# Designing a minibinder against a membrane-bound metal-dependent hydrolase

The target is a membrane-bound metal-dependent hydrolase from Actinomycetes, possibly a single domain of it.

Target sequence: MLVTNHVLSGAVVGAAVRRPVPAFAIGVASHFVLDSLPHWGDWESERHFLRVAVADGLTGLAVMGVITRAVWRAPAADRNKLAASVVLGMVGAALPDMDKPAHIIFKRKLWPDVVNRFHGRIQDEAPNRFVSHELVAATGFALSAAALIKRRGARR

Starting binder: DAAERWFARLVANYAAVSGDEEKARRLRRLGARIFSDPAMRRAMRRVERLFVAQGRFYDYSMGPADQLDLVLDKMARRYRGGRAHYREGRRILA

Predicted complex (target, then binder):
Amino acid sequence: MLVTNHVLSGAVVGAAVRRPVPAFAIGVASHFVLDSLPHWGDWESERHFLRVAVADGLTGLAVMGVITRAVWRAPAADRNKLAASVVLGMVGAALPDMDKPAHIIFKRKLWPDVVNRFHGRIQDEAPNRFVSHELVAATGFALSAAALIKRRGARR
Amino acid sequence: DAAERWFARLVANYAAVSGDEEKARRLRRLGARIFSDPAMRRAMRRVERLFVAQGRFYDYSMGPADQLDLVLDKMARRYRGGRAHYREGRRILA
């Protein structure tokens, strides 16, 4: 699954949980759950993979910035806790994919081989999934995150 | 067939790292059966493209036995008729 969707789903987790440490942990777990569902990722070439990966990485960072700004503007009784929960949800959900840029750019291995093997084994890159499925998922996650961040009614 | 040569190379790498020529011969025979079936060959061509697209990442993150198991698993996910062949490969690699 695209890292942008991991960021978005992590924001949903963070906004729902509203506790920073659990949001991070559930964010990480959600990454592997989503990767195990049939998704777009049956790449045709290294060039195709890298072009998508760069665009997705930049989009994911932009989305993370937009959501962080949105949560700081939200009417919440404990804005600092909400913001920490949402940010850590997003960071946790994106973290398992960070081994790729670490290896490609910095020649570093972030995770043990057992983690990377598990991650690759559970991936379901389905040939009948396309970027349109990623866009539908992104829309659903974005709307859910926005609703949960704003769901604050008047908390005293 | 580029995908068949690629699979043979993965088996050769397994043999070089493991030193287990008996298992390597069994994997080569399994490969011959897989690539003789048009549906499994088509599925394997898709898996080969996936691995070539991310090949340096897979080479970095897992050894030859794990790569072979993953290749066969991903082939079987694309074509259900390949499930028995994946299970056979898994038994060889165990």

All structures and binding changes here are computational predictions, and none is confirmed by measurement.

## 1. What does R56I/Y86F do to the starting binder?

This variant is predicted to impair binding. R56, on binder helix 3, forms a salt bridge with target E46, whereas isoleucine has no charge and only grazes target H103 and I104. On helix 5, F86 loses tyrosine's faint contact with target R121. The pose also shifts, so the lost charge pair is only one plausible cause. The starting binder remains the current lead.

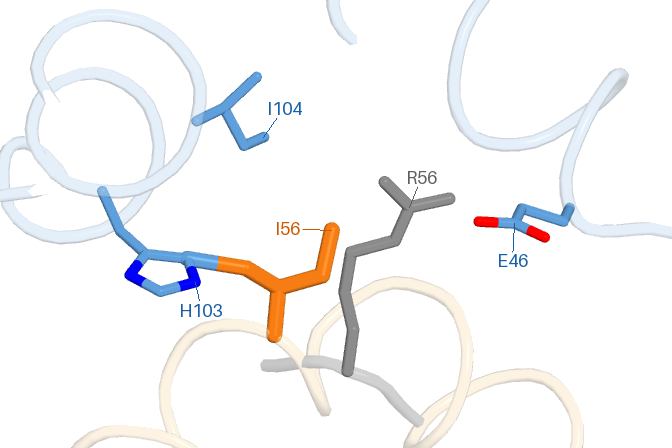
R56I near target E46, H103 and I104, with the old side chain gray, the new one orange and target residues blue. Only one of the repeated predictions is pictured each time, with dashes for its possible hydrogen bonds; a bond that most other predictions lack is treated as absent in the text.

## 2. How does L50K/Q54R/D66E fare?

Predicted binding is reduced. On helix 3, K50 hydrogen-bonds to the backbone of target E125, and R54 pairs with that glutamate's side chain while giving up packing on target W43. Binder K74 meanwhile loses its own bridge to E125, so one partner may simply displace another. On helix 4, the longer E66 still lies against target R117 but no longer forms a salt bridge.

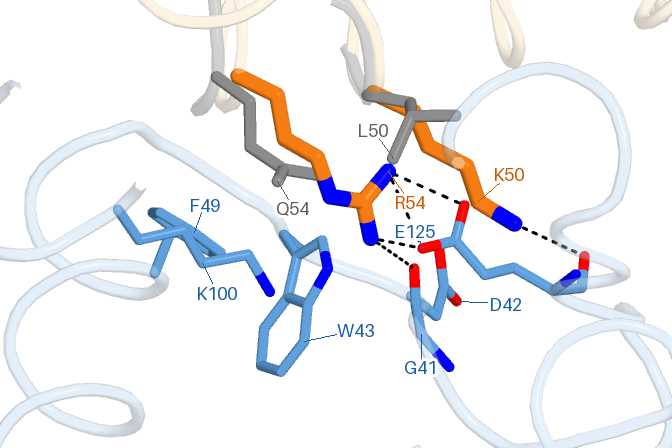
Q54R and L50K with target G41, D42, W43, F49, K100 and E125.

## 3. What follows from R46H/R49E/R56Q?

The variant is a poorer predicted binder. H46 loses arginine's salt bridge to target D42 and its packing on target P127, while Q56 keeps only a hydrogen bond to target E46. E49 brings an acid close to the target loop carrying D42 and E44. Together, these replacements strip positive charge from helix 3, which probably suits this acidic surface badly.

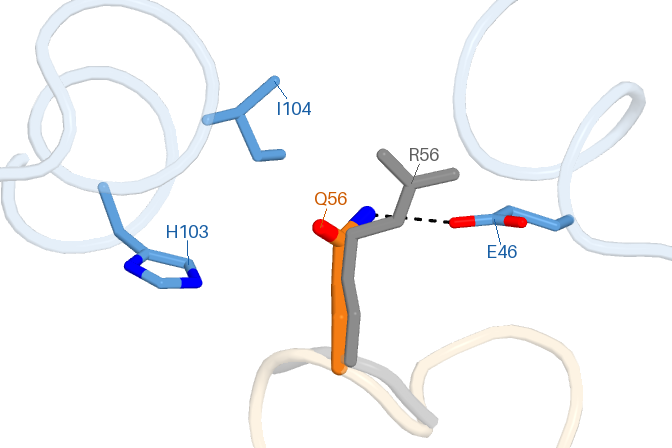
R56Q with target E46, H103 and I104.

## 4. What is the effect of A53R/Y60F/K74G?

Predicted binding is sharply reduced. No reliable pose emerges, so only the old contacts offer clues. Binder A53 rests against target S45, where arginine may not fit. Y60 packs on target H103 and K109 and hydrogen-bonds to nearby backbone, while K74 on helix 4 bridges to target E125. Glycine removes that charge and tends to destabilize helices, but the damage cannot be assigned to one replacement.

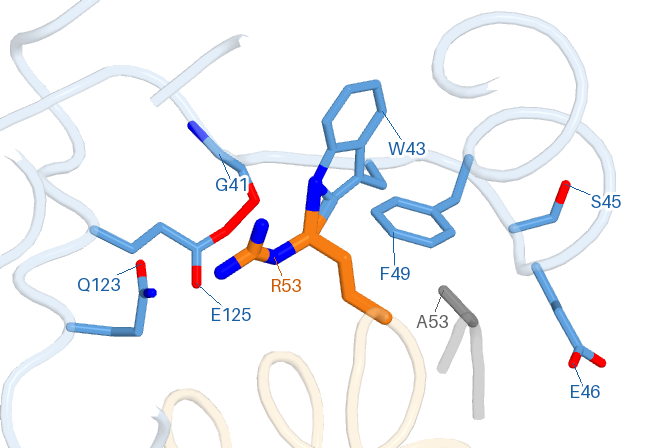
A53R with target G41, W43, S45, E46, F49, Q123 and E125.

## 5. How does the binder respond to L50P/R56L/D66H?

These replacements are predicted to impair binding. L56 packs on target E46, F49 and L50, and H66 stays against target R117, but both positions lose their salt bridges. P50 leaves target E125, barely reaches the target's G41–W43 loop and may distort helix 3. The new packing apparently fails to offset these costs, and the starting binder stays in front.

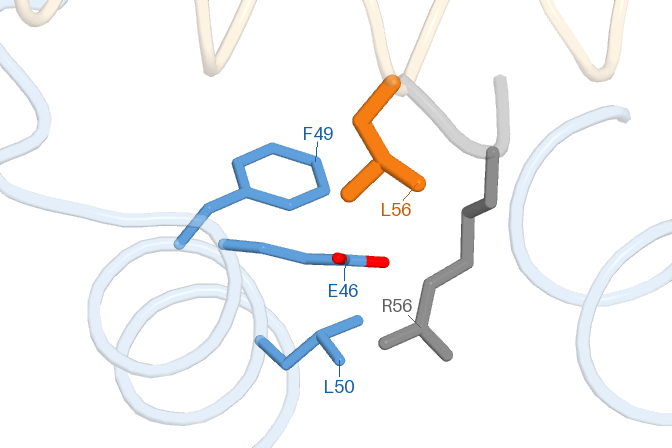
R56L with target E46, F49 and L50, the old binder laid onto the new pose.

## 6. What happens with F57I/S61A?

Predicted binding is essentially unchanged. In the middle of helix 3, F57 packs on target K100; isoleucine keeps that contact and also reaches target F49 and I104. A61 sits against target N116 as serine does. This suggests that a branched hydrophobic side chain can stand in for the ring here, and that the serine hydroxyl is dispensable. Neither replacement is kept.

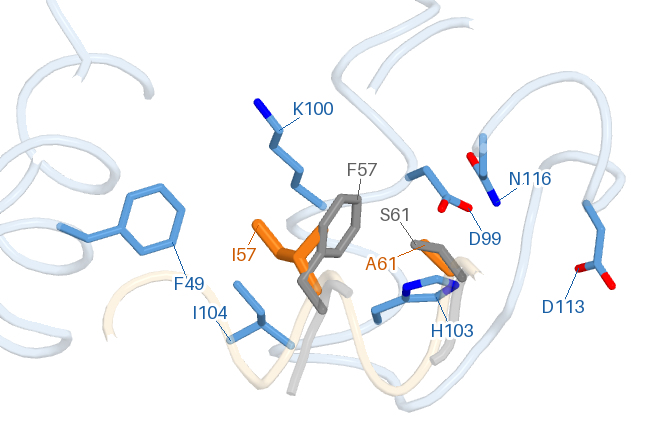
F57I and S61A with target F49, D99, K100, H103, I104, D113 and N116.

## 7. What does L50Q/V52L change?

This variant is predicted to improve binding greatly and becomes the current lead. Binder L50 merely packs against target E125, whereas Q50 hydrogen-bonds to the backbone of target G41. Binder Q54 also gains a hydrogen bond to E125, and R78 a salt bridge to target D124.

A neutral amide plausibly suits these polar loops better than leucine. L52, like valine, only skims target E46, which makes Q50 the likelier contributor, though neither is tested alone. Both are carried forward.

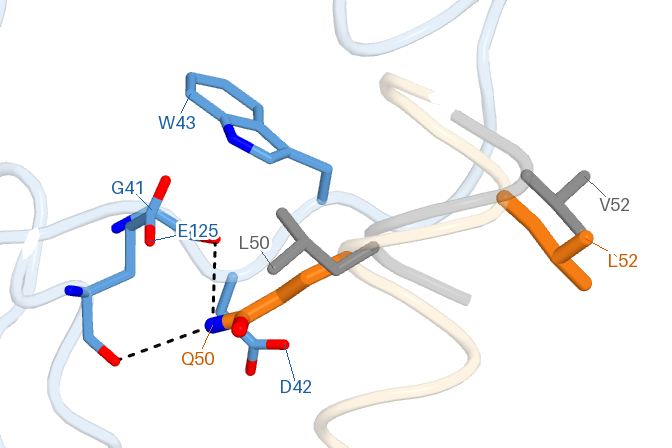
L50Q and V52L with target G41, D42, W43 and E125.

## 8. How does G31A/D73V/A84R compare with the current lead?

It is a poorer predicted binder. On helix 4, V73 gives up aspartate's salt bridge to target R121. Positions 31 and 84, on helices 2 and 5, have no stable target contact before or after. Farther away, binder R46, R49 and F57 lose contacts with target P127, D42 and F49, respectively, although Q50 and Q54 gain hydrogen bonds. These scattered changes do not single out a cause.

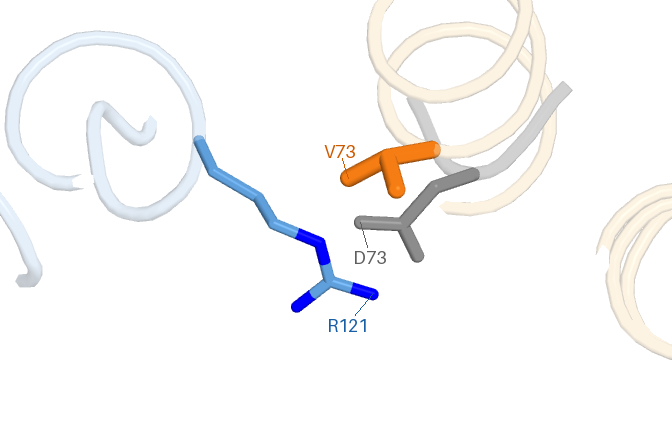
D73V beside target R121.

## 9. What comes of F57M/M62V?

Predicted binding falls steeply. In the current lead, F57 packs among target F49, K100, H103 and I104. Methionine reaches target L50 but loses H103, and its flexible chain may fill the site less firmly. V62, in the loop after helix 3, still packs on target R117. Binder R49 also loses its bridge to target D42, but the contacts only partly explain so large a drop.

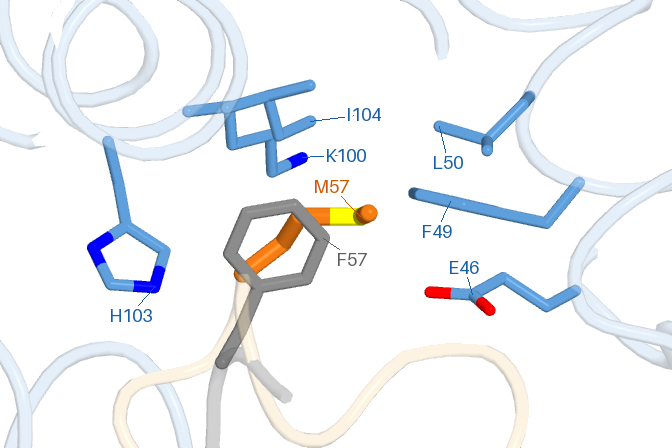
F57M with target E46, F49, L50, K100, H103 and I104.

## 10. How does D73E/R77N affect binding?

The pair is predicted to impair binding severely. E73 preserves the salt bridge to target R121 and adds packing. One turn along helix 4, however, R77 hydrogen-bonds to the backbone of target R121 and Q123, and the shorter N77 makes no lasting contact. Binder R78 also loses its bridge to target D124. Lost reach at position 77 is a reasonable suspect.

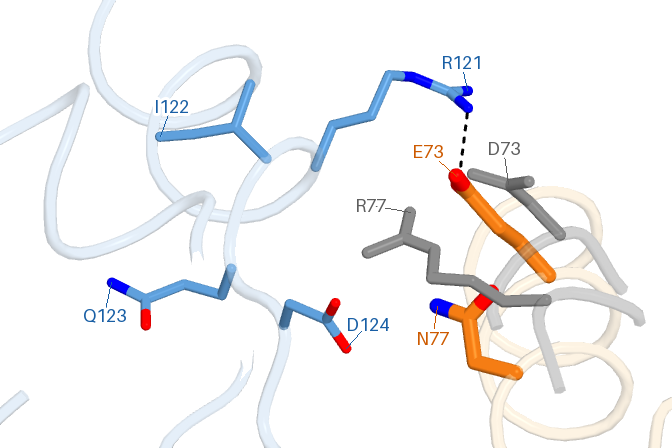
R77N and D73E with target R121, I122, Q123 and D124.

## 11. What does F57Y/D73F do?

Predicted binding is reduced. Y57 hydrogen-bonds to target D99 and stays on K100, but leaves F49, H103 and I104. The hydroxyl may draw the ring away from its hydrophobic partners, so an added hydrogen bond need not be a net gain. F73 packs on target R121 in place of a salt bridge, and binder M62 loses target R117.

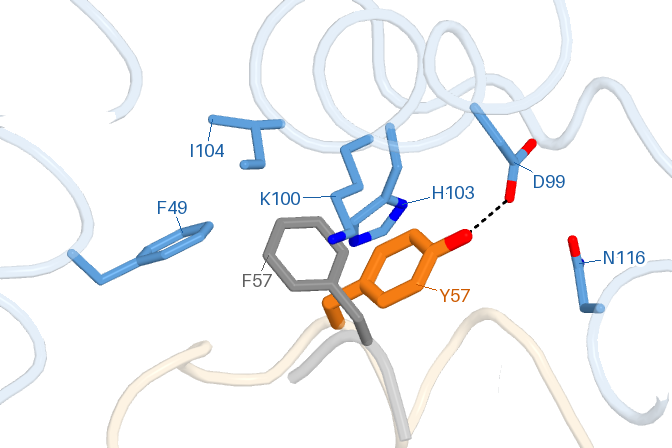
F57Y with target F49, D99, K100, H103, I104 and N116.

## 12. How does R56K/F57V perform?

This variant is a poorer predicted binder. K56 retains the salt bridge to target E46, but the small V57 reaches only target F49 and K100, losing H103 and I104. Binder Q50 and Q54 also lose their hydrogen bonds to target G41 and E125. Since isoleucine is tolerated at position 57 in the starting binder, valine may simply be too small.

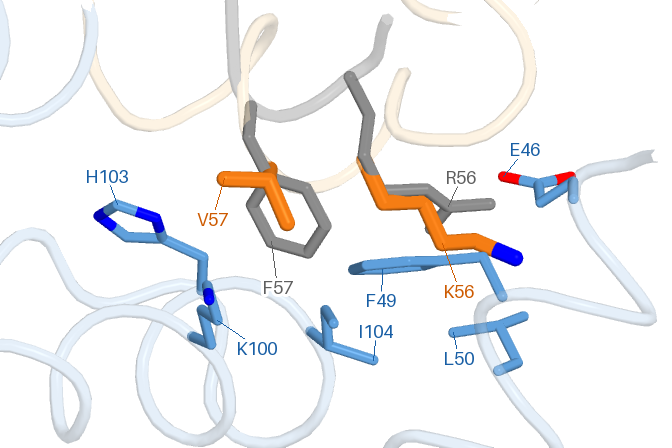
F57V and R56K with target E46, F49, L50, K100, H103 and I104.

## 13. What is the result of A43V/D73V/R78Q?

Predicted binding is improved, and the current lead takes on all three replacements. On helix 4, Q78 trades a salt bridge with target D124 for packing on P127, while V73 gives up the bridge to target R121. Position 43 on helix 3 stays clear of the target. Binder R56 gains packing on target I104, and R77 on I122, although some contacts elsewhere disappear.

Closer packing may outweigh the lost charge pairs. D73V also appears in the poorer variant 8, so its companions seem to matter.

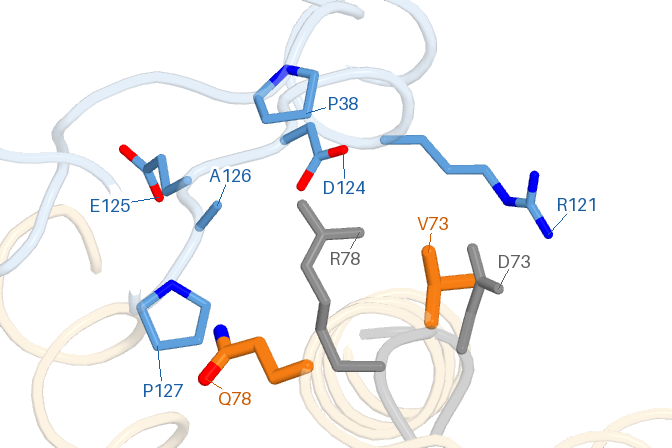
R78Q and D73V with target P38, R121, D124, E125, A126 and P127.

## 14. How does D37S/F57Q/Y86F fare?

It is a much poorer predicted binder. Polar Q57 keeps target K100 but abandons F49, H103 and I104, consistent with a site that prefers hydrophobic bulk. In the current lead, Y86 hydrogen-bonds to target R121, which phenylalanine cannot do without the hydroxyl. Binder loop position 37 makes no stable contact either way, so the other two replacements are the likelier causes.

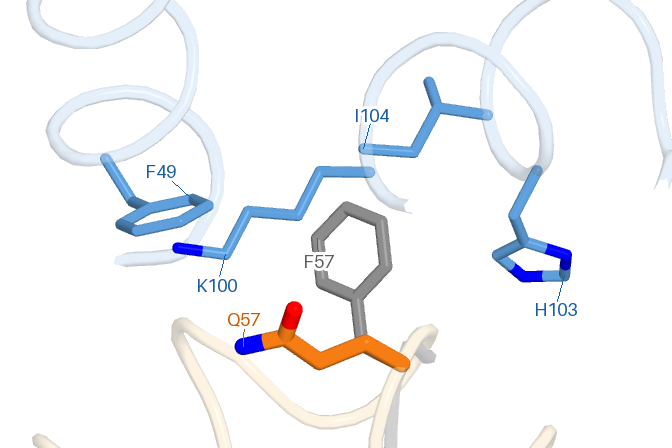
F57Q with target F49, K100, H103 and I104.

## 15. What happens with R49L/R77M?

Predicted binding stays about the same, and neither replacement is adopted. L49 loses the salt bridge to target D42. M77 loses the backbone hydrogen bonds to target R121 and Q123 but keeps packing on I122. Binder K74 picks up backbone hydrogen bonds to target G120 and Q123 while losing its bridge to E125, perhaps compensating. Compared with asparagine in variant 10, methionine suggests that length matters more than charge at position 77.

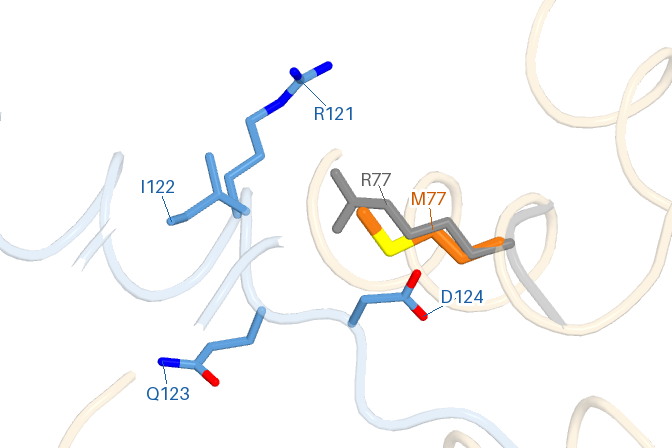
R77M with target R121, I122, Q123 and D124.

## 16. What does R46F/Y86D do?

These replacements are predicted to impair binding greatly. The pose shifts: F46 lies against target P112, far from arginine's partners D42 and P127, and D86 loses the hydrogen bond to target R121. Binder Q50 also loses its backbone hydrogen bonds to target G41 and E125. R46 and Y86 may help position the binder, though their separate roles are unresolved.

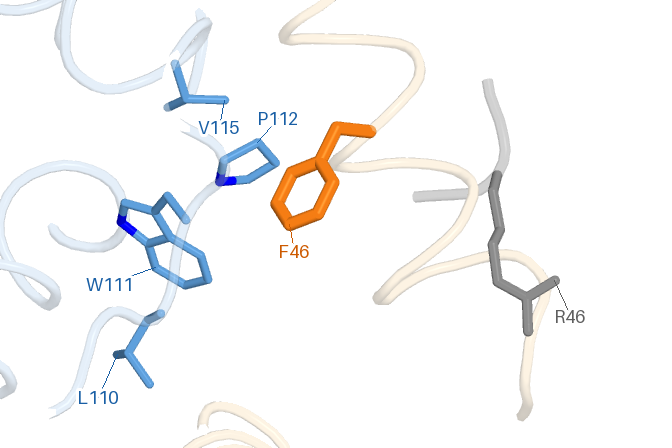
R46F with target L110, W111, P112 and V115, the old binder laid onto the new pose.

## 17. What is the effect of R56H/L70F/K74N?

Predicted binding is far weaker. H56 still packs on target I104 but offers target E46 a hydrogen bond instead of a salt bridge. On helix 4, N74 loses the bridge to target E125, and the bulkier F70 presses against target G120. Binder R77 loses target I122 and lies near the like-charged R121. Both charge loss and crowding could contribute.

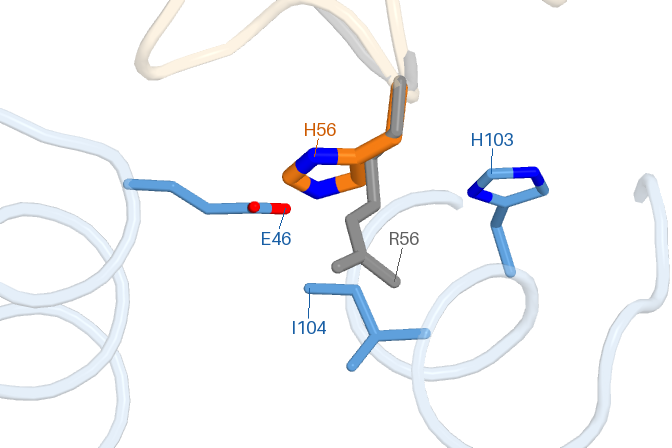
R56H with target E46, H103 and I104.

## 18. How does R49K/Y60G compare with the current lead?

The variant is predicted to impair binding. K49 keeps a salt bridge, switching from target D42 to E44. Y60, near the end of helix 3, hydrogen-bonds to target D99 and packs on H103 and K109, whereas glycine scarcely contacts them. Losing the ring and its hydroxyl is the more likely cost.

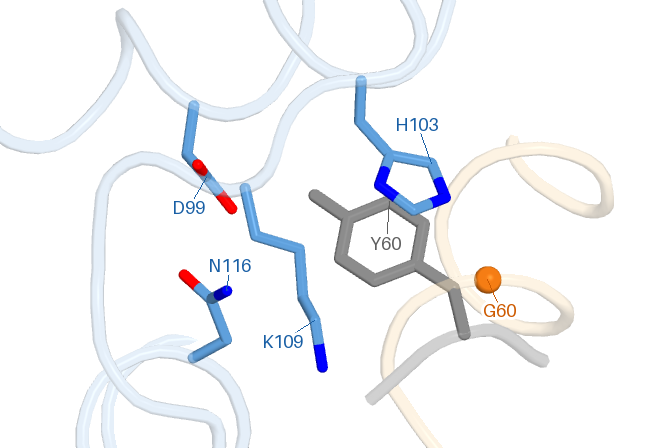
Y60G with target D99, H103, K109 and N116.

## What does this target want from a binder?

The best design is variant 13, which carries A43V/L50Q/V52L/D73V/R78Q. It is a far better predicted binder than the starting design, with a confidently modelled interface.

Final binder: DAAERWFARLVANYAAVSGDEEKARRLRRLGARIFSDPAMRRVMRRVERQFLAQGRFYDYSMGPADQLDLVLVKMARQYRGGRAHYREGRRILA

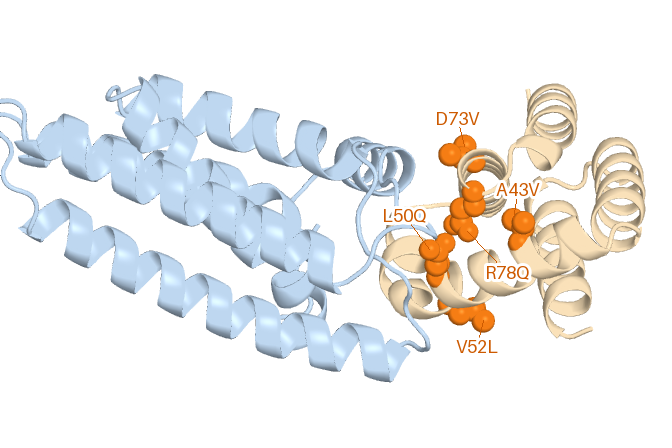
The final complex, with the target pale blue, the binder pale orange and side chains that differ from the start as orange spheres.

Every variant combines replacements, so preferences at single positions remain inferences. On binder helix 3, the predictions favor a sizeable hydrophobic residue at 57, phenylalanine or possibly isoleucine, against target F49, K100 and I104. Tyrosine at 60 adds packing on target H103 and K109 and a hydrogen bond to D99. Arginines at 46 and 56 match target D42 and E46, while glutamines at 50 and 54 suit the loops around target G41 and E125. Position 53 is probably best kept small.

On helices 4 and 5, the predictions favor acids at 66 and 69 facing target R117 and R121, lysine at 74 near E125, a long side chain at 77 against I122, and tyrosine at 86 reaching R121. The salt bridges from binder positions 49, 73 and 78 appear dispensable.

The predictions argue against small, polar or flexible residues at 57, removing the charge at 46 or 56, shortening 74 or 77, and putting proline or glycine into the contacting helices.